The target was 2-C-methyl-D-erythritol 2,4-cyclodiphosphate synthase from Petrotogaceae, an enzyme of isoprenoid precursor synthesis. The site was a face of beta strands, bordered by part of a helix and several loops.

Target sequence: MFRVGFGYDVHPFEKGKKLYLGGIEVNSDLGLKGHSDGDVLIHSIIDALLGACGYENIGELFPETEEYKNIDSKILLKKTMEKLSNIKIINIDTTVVTSYVKINKYKTEMKELLSKLMRISPSQVNIKGKSGNSLGIGGKNEGIEAYCVVLIECGE

The starting design was a 64-residue minibinder with two helices joined by a loop, and it could not be placed reliably on the target.

Starting sequence: NIEALERELFALARRAAAIIRRMAEGDITAEEYERYLEELAEINRQLREINRRLMEERRREAAQ

A model of the two together, with the target as the first chain:
């Protein structure tokens, strides 16, 4: 049985925080505001995976409590994969909207890391960086947006 | 039935991918951008509902 998930996340910039995208620390004067490490790309992937499996959102699995304060989003993704043990990921297609970060510089490393965390091939993960055409949060350089579409197969 | 629900999922996924591509590639107006965001939010709601219905249908078939 095939299922499709769609995920979306956005975080505004925050001074004095490290910037994490796709599990990679990006050299930056600004990080992303949030209860976790603010990795908007990983969060959009988790949101898509949970949606494909009929869950409502990331907050149902990882509430904003002291246990998850400043947590590494790579850990959240691993926990999500453990919870979704009966799925086969076919492919993941992502779009990161930012005028601040050159996504092409990091995307090979992101693909390698994310695919290892999800136990799939790097060829199953696509990461597209877009400027946002000076529109929205990402395009106005107020934060970073991420979109994810995932195709999964749920089997017996 | 499962096949009809799967066809709806794939149609919505294709529409979402097309919207994201339009937002990412084109010279679009601010009004078009906001309209696309609203459509993506609606597609996301529909996908989640269909995925939930697919889980229910599988459970019914497994119980037979």

All structures and binding effects here were predicted by a model, and none is an experimental finding. Every substitution was made in the binder and compared with the reference, the highest-ranked design up to that point.

## Trial 1: position 37

Leucine 37, in the second helix, was changed to methionine; the unplaced starting design offered no contacts to assign to it. The ranking was essentially unchanged. The binder's position remained uncertain after this exchange of hydrophobic side chains, and the start stayed as the reference.

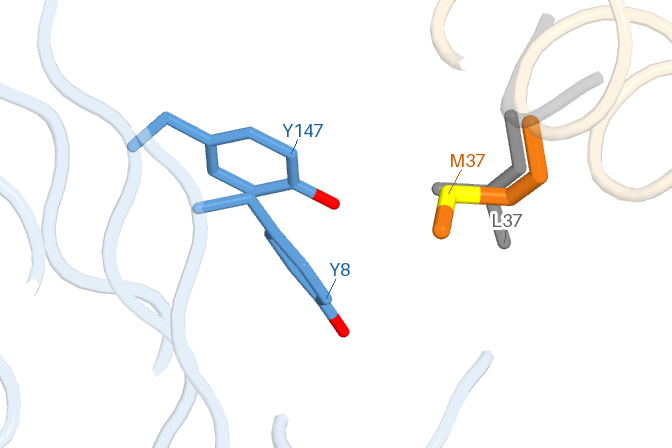
Leucine 37 to methionine with target Tyr8 and Tyr147, showing the old side chain in gray, the new one in orange and target residues in blue. Each close-up shows one of several predicted models, with close polar atoms joined by dashes; the text goes by what most predictions agree on, which may be fewer bonds.

## Trial 2: positions 13 and 51

Alanine 13 to glutamate, in the first helix, was paired with asparagine 51 to alanine, in the second. Neither original residue had known partners. The pair ranked worse and was dropped. With the binder still unplaced, no contacts could explain the decline.

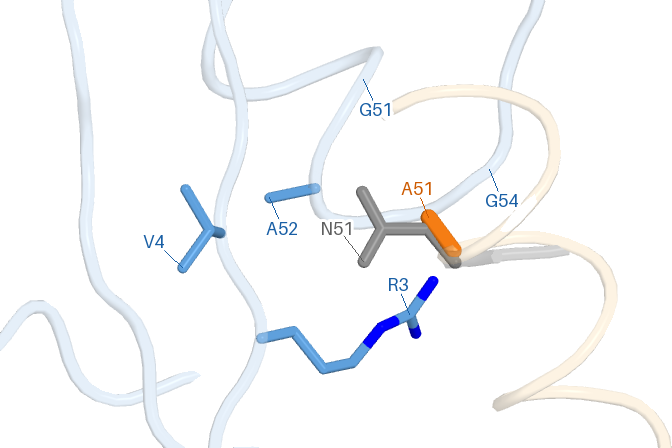
Asparagine 51 to alanine, with target Val4, Gly51 and Ala52.

## Trial 3: position 13

Alanine 13, its contacts still undefined, was changed to glycine. This design was expected to be a far stronger binder and became the reference. It now had a well-defined position, with Gly13 grazing target Val4 and Val149. Glycine usually destabilizes a helix, but removing the methyl group probably let this one settle close to the target's strands.

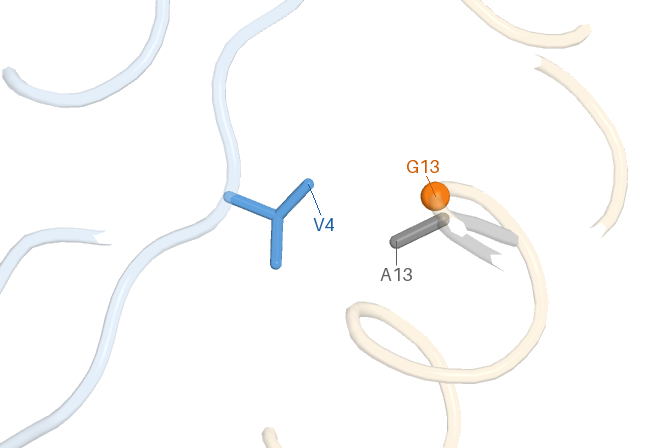
Alanine 13 to glycine, with target Val4.

## Trial 4: positions 16 and 48

This trial combined alanine 16 to asparagine with arginine 48 to histidine. Ala16 had lightly touched target Phe6. Arg48 had formed a salt bridge with target Asp47 and hydrogen bonds to the backbone of target Phe6, Tyr55 and Glu56. The design ranked far worse and was discarded. It could no longer be placed reliably. Histidine lacks arginine's reach and dependable charge, while asparagine brought a polar group toward an aromatic ring, so either could have been responsible.

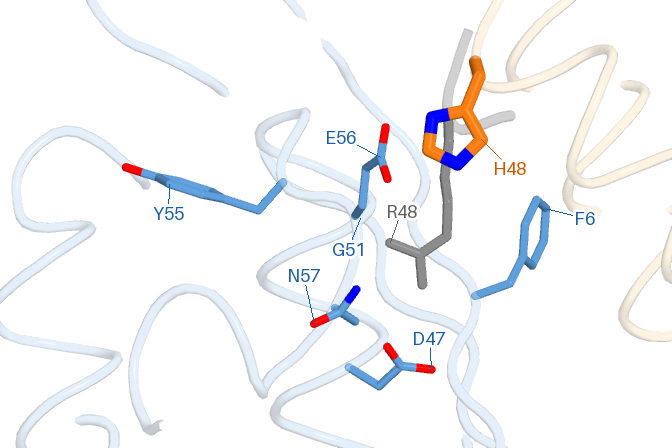
Arginine 48 to histidine, with target Phe6, Asp47, Tyr55 and Glu56.

## Trial 5: position 17

Alanine 17, a first-helix residue without a lasting target contact, became leucine. The substitution was expected to help and entered the reference. Leu17 rested against target Asp93 and Val149, and binder Ile28 gained contact with target Leu135. The longer side chain probably filled space that alanine could not reach.

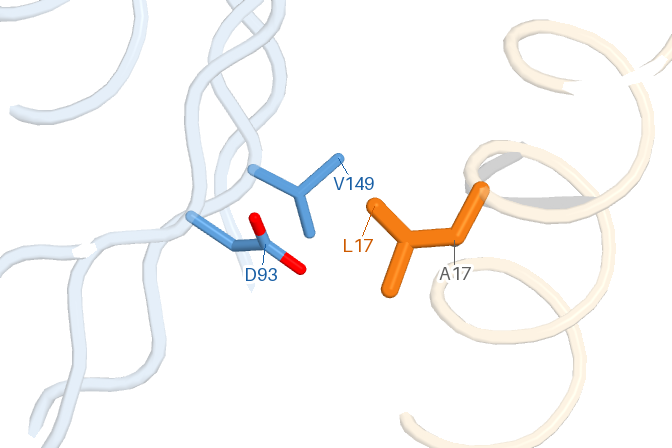
Alanine 17 to leucine, with target Asp93 and Val149.

## Trial 6: position 51

Asparagine 51 was changed to methionine. It had hydrogen-bonded to the backbone of target Val4 and Gly51 while lying against target Ala52. A far weaker binder was predicted, so Asn51 stayed. The model lost any clear placement, plausibly because methionine could not replace the amide's hydrogen bonds to the target backbone.

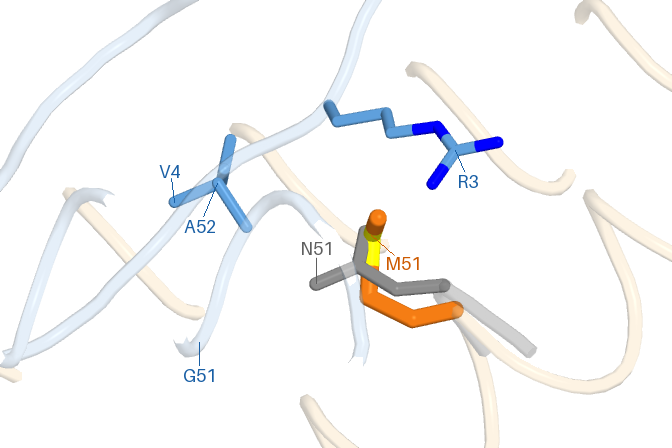
Asparagine 51 to methionine, with target Val4, Gly51 and Ala52.

## Trial 7: positions 9 and 54

Leucine 9 to phenylalanine came with leucine 54 to isoleucine. Leu9 had sat against target Arg3 and Val4, and Leu54 against target Met1 and Arg3. Together the substitutions ranked far worse, and neither was kept. The arrangement of the complex became uncertain. Both new residues were hydrophobic, so shape was the likelier problem, whether from the larger ring or from isoleucine's branch near the backbone.

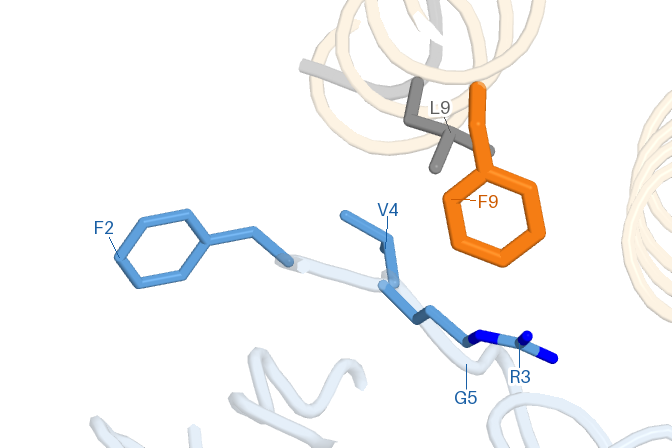
Leucine 9 to phenylalanine, with target Arg3 and Val4.

## Trial 8: positions 26 and 47

Glycine 26 became serine, and leucine 47 became phenylalanine. In the binder's loop, the Gly26 backbone had hydrogen-bonded to target Asn133, while Leu47 in the second helix had leaned on target Val4. The combination was expected to hurt badly and was rejected. No dependable placement remained. Serine may have strained a turn suited to glycine, or phenylalanine may have crowded the valine.

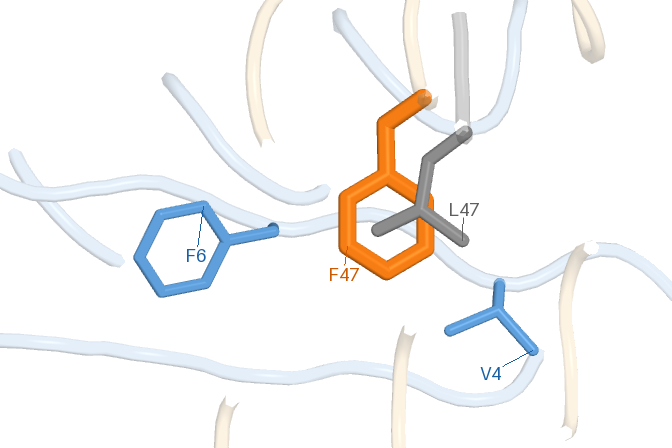
Leucine 47 to phenylalanine, with target Val4 and Phe6.

## Trial 9: positions 58 and 61

Late in the second helix, arginine 58 to glutamine accompanied glutamate 61 to arginine. Arg58 had contacted target Met1 and Glu156 and hydrogen-bonded to the backbone of target Gly155; Glu61 had no regular partner. The design ranked better and became the reference.

Gln58 kept the Met1 and Gly155 interactions and added a hydrogen bond to target Arg3, while Arg61 brushed target Met1 and Glu156. Binder Ala16 and Leu40 lost packing against target Phe6 and Tyr147, respectively. A neutral amide may have suited the neighborhood of Arg3, and a positive charge that of Glu156, but the two effects were not separated.

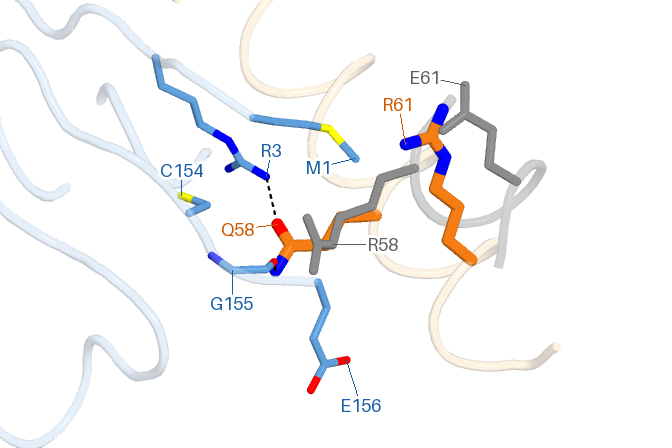
Arginine 58 to glutamine and glutamate 61 to arginine, with target Met1, Arg3, Gly155 and Glu156.

## Trial 10: positions 9 and 48

Leucine 9 to phenylalanine was combined with arginine 48 to lysine. Leu9 had contacted target Arg3 and Val4, and Arg48 had bridged to target Asp47 while bonding to the backbone of target Tyr55 and Glu56. The variant was expected to be a much weaker binder and was set aside. Its position on the target was unresolved. Lysine kept the charge but lacked arginine's broad array of hydrogen-bond donors, although Phe9 could equally have caused the decline.

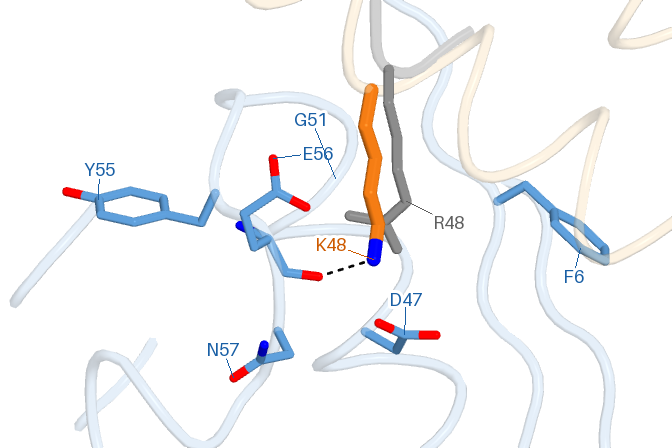
Arginine 48 to lysine, with target Asp47, Tyr55 and Glu56.

## Trial 11: position 16

Alanine 16, in light contact with target Phe6 and Val149, was changed to tryptophan. The ranking was far worse, and alanine was retained. The binder no longer docked convincingly. One helical turn from Gly13, the helix probably ran too close to the strands to admit a large ring.

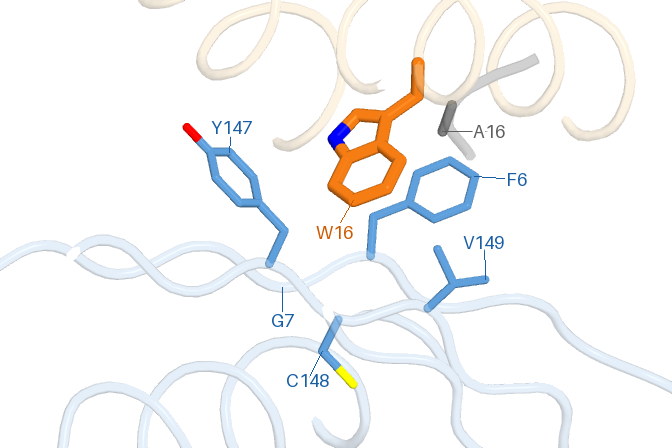
Alanine 16 to tryptophan, with target Phe6, Tyr147 and Val149.

## Trial 12: position 51

Asparagine 51 to tryptophan replaced the amide that lay against target Ala52 and bonded to the backbone of target Val4 and Gly51. It was expected to hurt severely and was not adopted. As with methionine, the placement became unreliable. Both results suggested a need for a compact side chain able to make those hydrogen bonds.

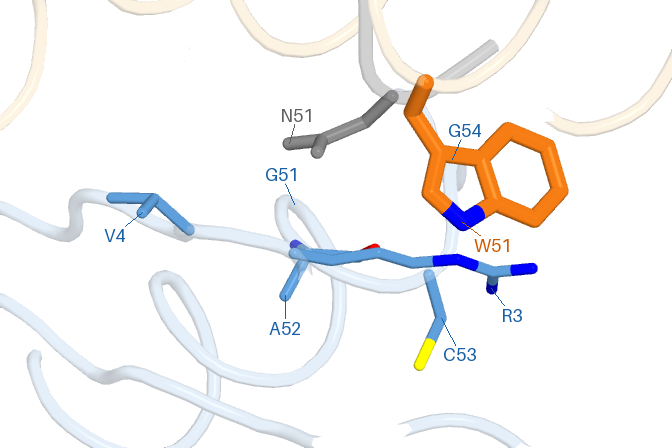
Asparagine 51 to tryptophan, with target Val4, Gly51 and Ala52.

## Trial 13: positions 8 and 23

Glutamate 8 became arginine and methionine 23 became valine, both in the first helix. Glu8 had no persistent target contact, and Met23 had only skimmed target Gly132 and Tyr147. A stronger binder was predicted, and this design became the reference. Val23 sat firmly against Tyr147, binder Ile20 gained contact with target Phe6, and Arg8 found no steady partner. The compact valine may have seated the helix better, but an indirect contribution from the charge reversal remained possible.

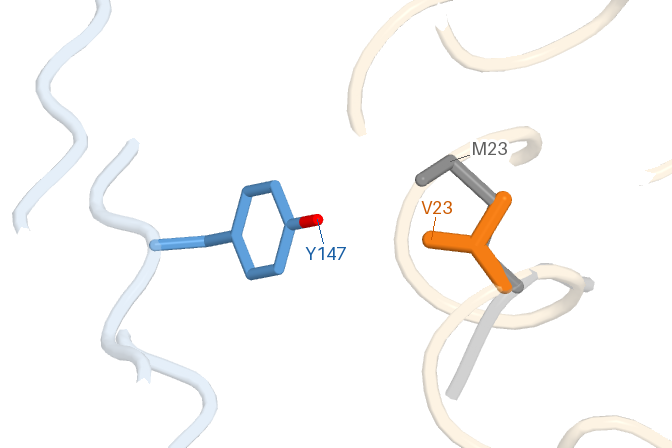
Methionine 23 to valine, with target Tyr147.

## Trial 14: position 24

Alanine 24 was changed to lysine. It had rested on target Lys130 and shared a backbone-to-backbone hydrogen bond with target Gly132. The variant ranked far worse, leaving the reference in place. Lys24 contacted target Val97, Lys130 and Tyr147, but the Gly132 bond disappeared, as did binder Ile20's contact with target Phe6. The long side chain probably shifted the helix and placed one positive charge beside another.

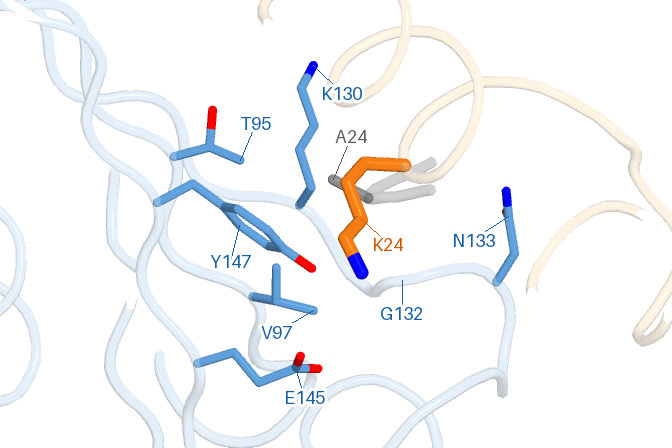
Alanine 24 to lysine, with target Val97, Lys130, Gly132 and Tyr147.

## Trial 15: positions 10 and 13

Phenylalanine 10 to tryptophan was paired with glycine 13 to glutamine. Phe10 had lain across target Phe2, Val4 and Leu151, while Gly13 had grazed target Val4 and Val149. The pair was expected to hurt greatly and was dropped.

Trp10 kept Val4 and Leu151 but lost Phe2; Gln13 pressed on both valines and bonded to the backbone of target Gly5. Binder Tyr33 gained a hydrogen bond to target Glu145, and binder Arg48 gained interactions with target Asp47 and Gly51. However, binder Glu6 lost its hold on target Phe2, and binder Leu17 left target Asp93. Added bulk at either position may have displaced the first helix.

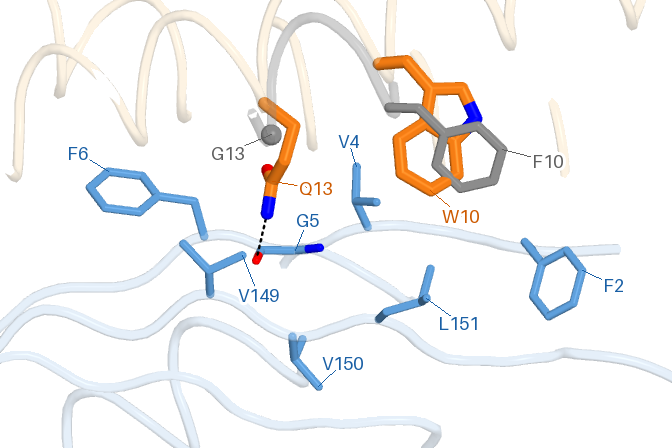
Phenylalanine 10 to tryptophan and glycine 13 to glutamine, with target Phe2, Val4, Gly5, Val149 and Leu151.

## Trial 16: position 23

Valine 23, which sat against target Tyr147, became proline. The design was expected to be a far weaker binder, so valine stayed. Pro23 made no lasting target contact. Binder Tyr33 gained a hydrogen bond to target Glu145, but binder Ala24 lost its bond to target Gly132, and binder Glu25 and Glu6 lost packing against target Lys130 and Phe2, respectively. Proline lacks a backbone NH and probably distorted the end of the helix.

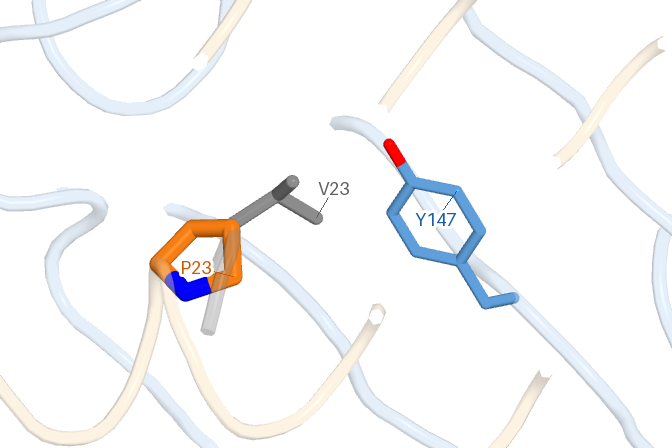
Valine 23 to proline, with target Tyr147.

## Trial 17: position 55

Methionine 55 to isoleucine altered a second-helix residue that had lightly touched target Arg3, Cys53 and Gly54. It ranked about level with the reference and was not carried forward. Ile55 lay more closely against Arg3 and Cys53, while binder Leu54 lost its packing against Arg3. The gain and loss may have cancelled.

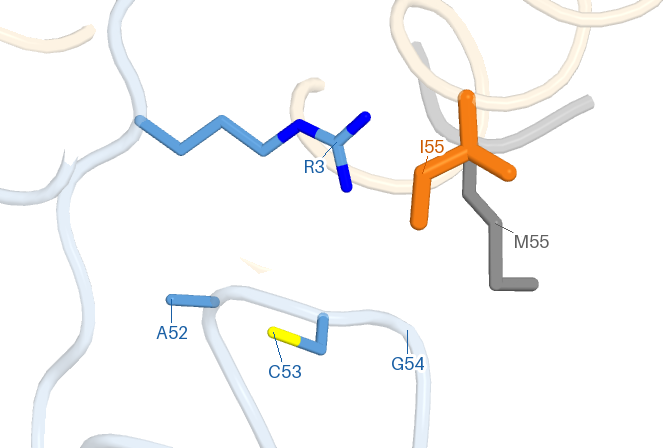
Methionine 55 to isoleucine, with target Arg3, Cys53 and Gly54.

## Trial 18: positions 9 and 25

Leucine 9 became tyrosine, and glutamate 25 became serine. Leu9 had contacted target Arg3 and Val4, and Glu25 had lain along target Lys130 in a salt bridge. This pair ranked far worse and was discarded. The binder again had no trustworthy placement. An aromatic ring at position 9 may have been too bulky, though the removal of the salt bridge confounded that reading.

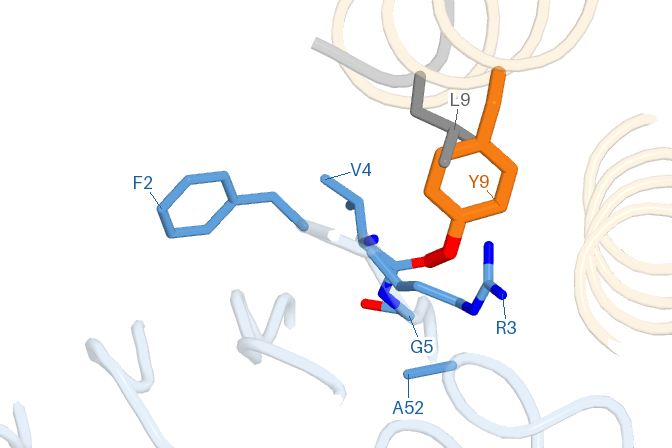
Leucine 9 to tyrosine, with target Arg3 and Val4.

## Trial 19: positions 25 and 61

Glutamate 25 to serine was combined with arginine 61 to glutamine. Glu25 had paired with target Lys130, while Arg61 had no consistent partner in this reference. The substitutions were expected to make little difference, and the reference stood. Ser25 brushed target Lys130, Ser131, Gly132 and Asn133, and Gln61 just reached target Glu156. Unless Gln61 compensated, the salt bridge was dispensable, which pointed toward Tyr9 as the larger problem in the preceding trial.

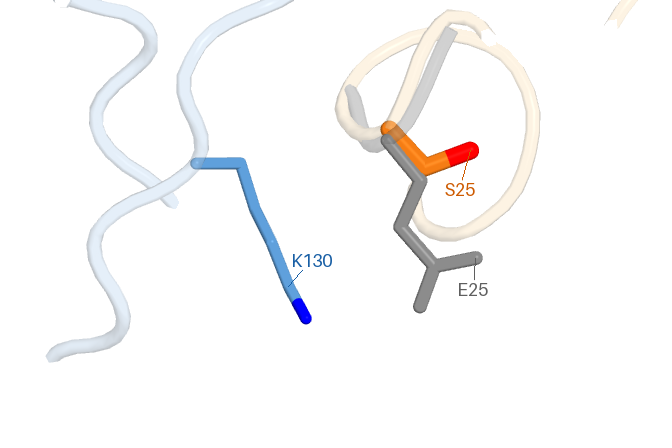
Glutamate 25 to serine, with target Lys130.

## The final design

The best design came from trial 13. It carried glutamate 8 to arginine, alanine 13 to glycine, alanine 17 to leucine, methionine 23 to valine, arginine 58 to glutamine and glutamate 61 to arginine. It ranked far better than the start and had a confidently predicted interface.

Final sequence: NIEALERRLFALGRRALAIIRRVAEGDITAEEYERYLEELAEINRQLREINRRLMEEQRRRAAQ

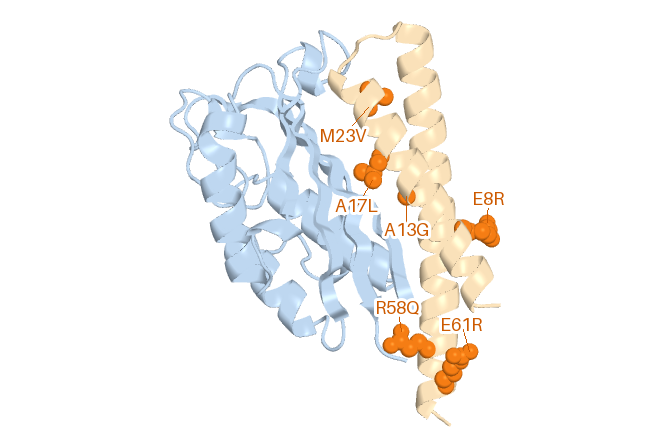
The whole final complex, with the target in pale blue, the binder in pale orange and side chains that differ from the start as orange spheres.

## What the predictions favored

The predictions favored a helix lying close against the target's strands, with glycine at binder position 13 and small alanines at 16 and 24. Hydrophobic side chains covered the surrounding surface. Binder Leu9, Phe10 and Leu47 met target Val4, binder Leu17 reached target Val149, and binder Ile20 and Val23 met target Tyr147. Binder Ile20, Leu40 and Asn44 surrounded target Phe6, while binder Ile28 and Tyr33 contacted target Leu135.

Polar groups were favored where they could reach the target's backbone. The clearest case was the compact amide of binder Asn51, bonded to target Val4 and Gly51. Binder Arg48, paired with target Asp47 and the nearby loop, and binder Gln58, bonded to target Arg3 and Gly155, also appeared well suited, though neither was changed alone. Binder Glu6 bonded to the backbone of target Phe2, and the backbone of binder Ala24 and Gly26 held target Gly132 and Asn133.

On the binder, the predictions argued against tryptophan at 16, proline at 23, lysine at 24 and large hydrophobic residues at 51. Aromatic residues at 9 were also suspect, although tested only in pairs. Position 55 tolerated isoleucine, and positions 25 and 61 tolerated a joint change to neutral polar residues. Extra contacts were not favored when they came at the expense of the first helix's close fit.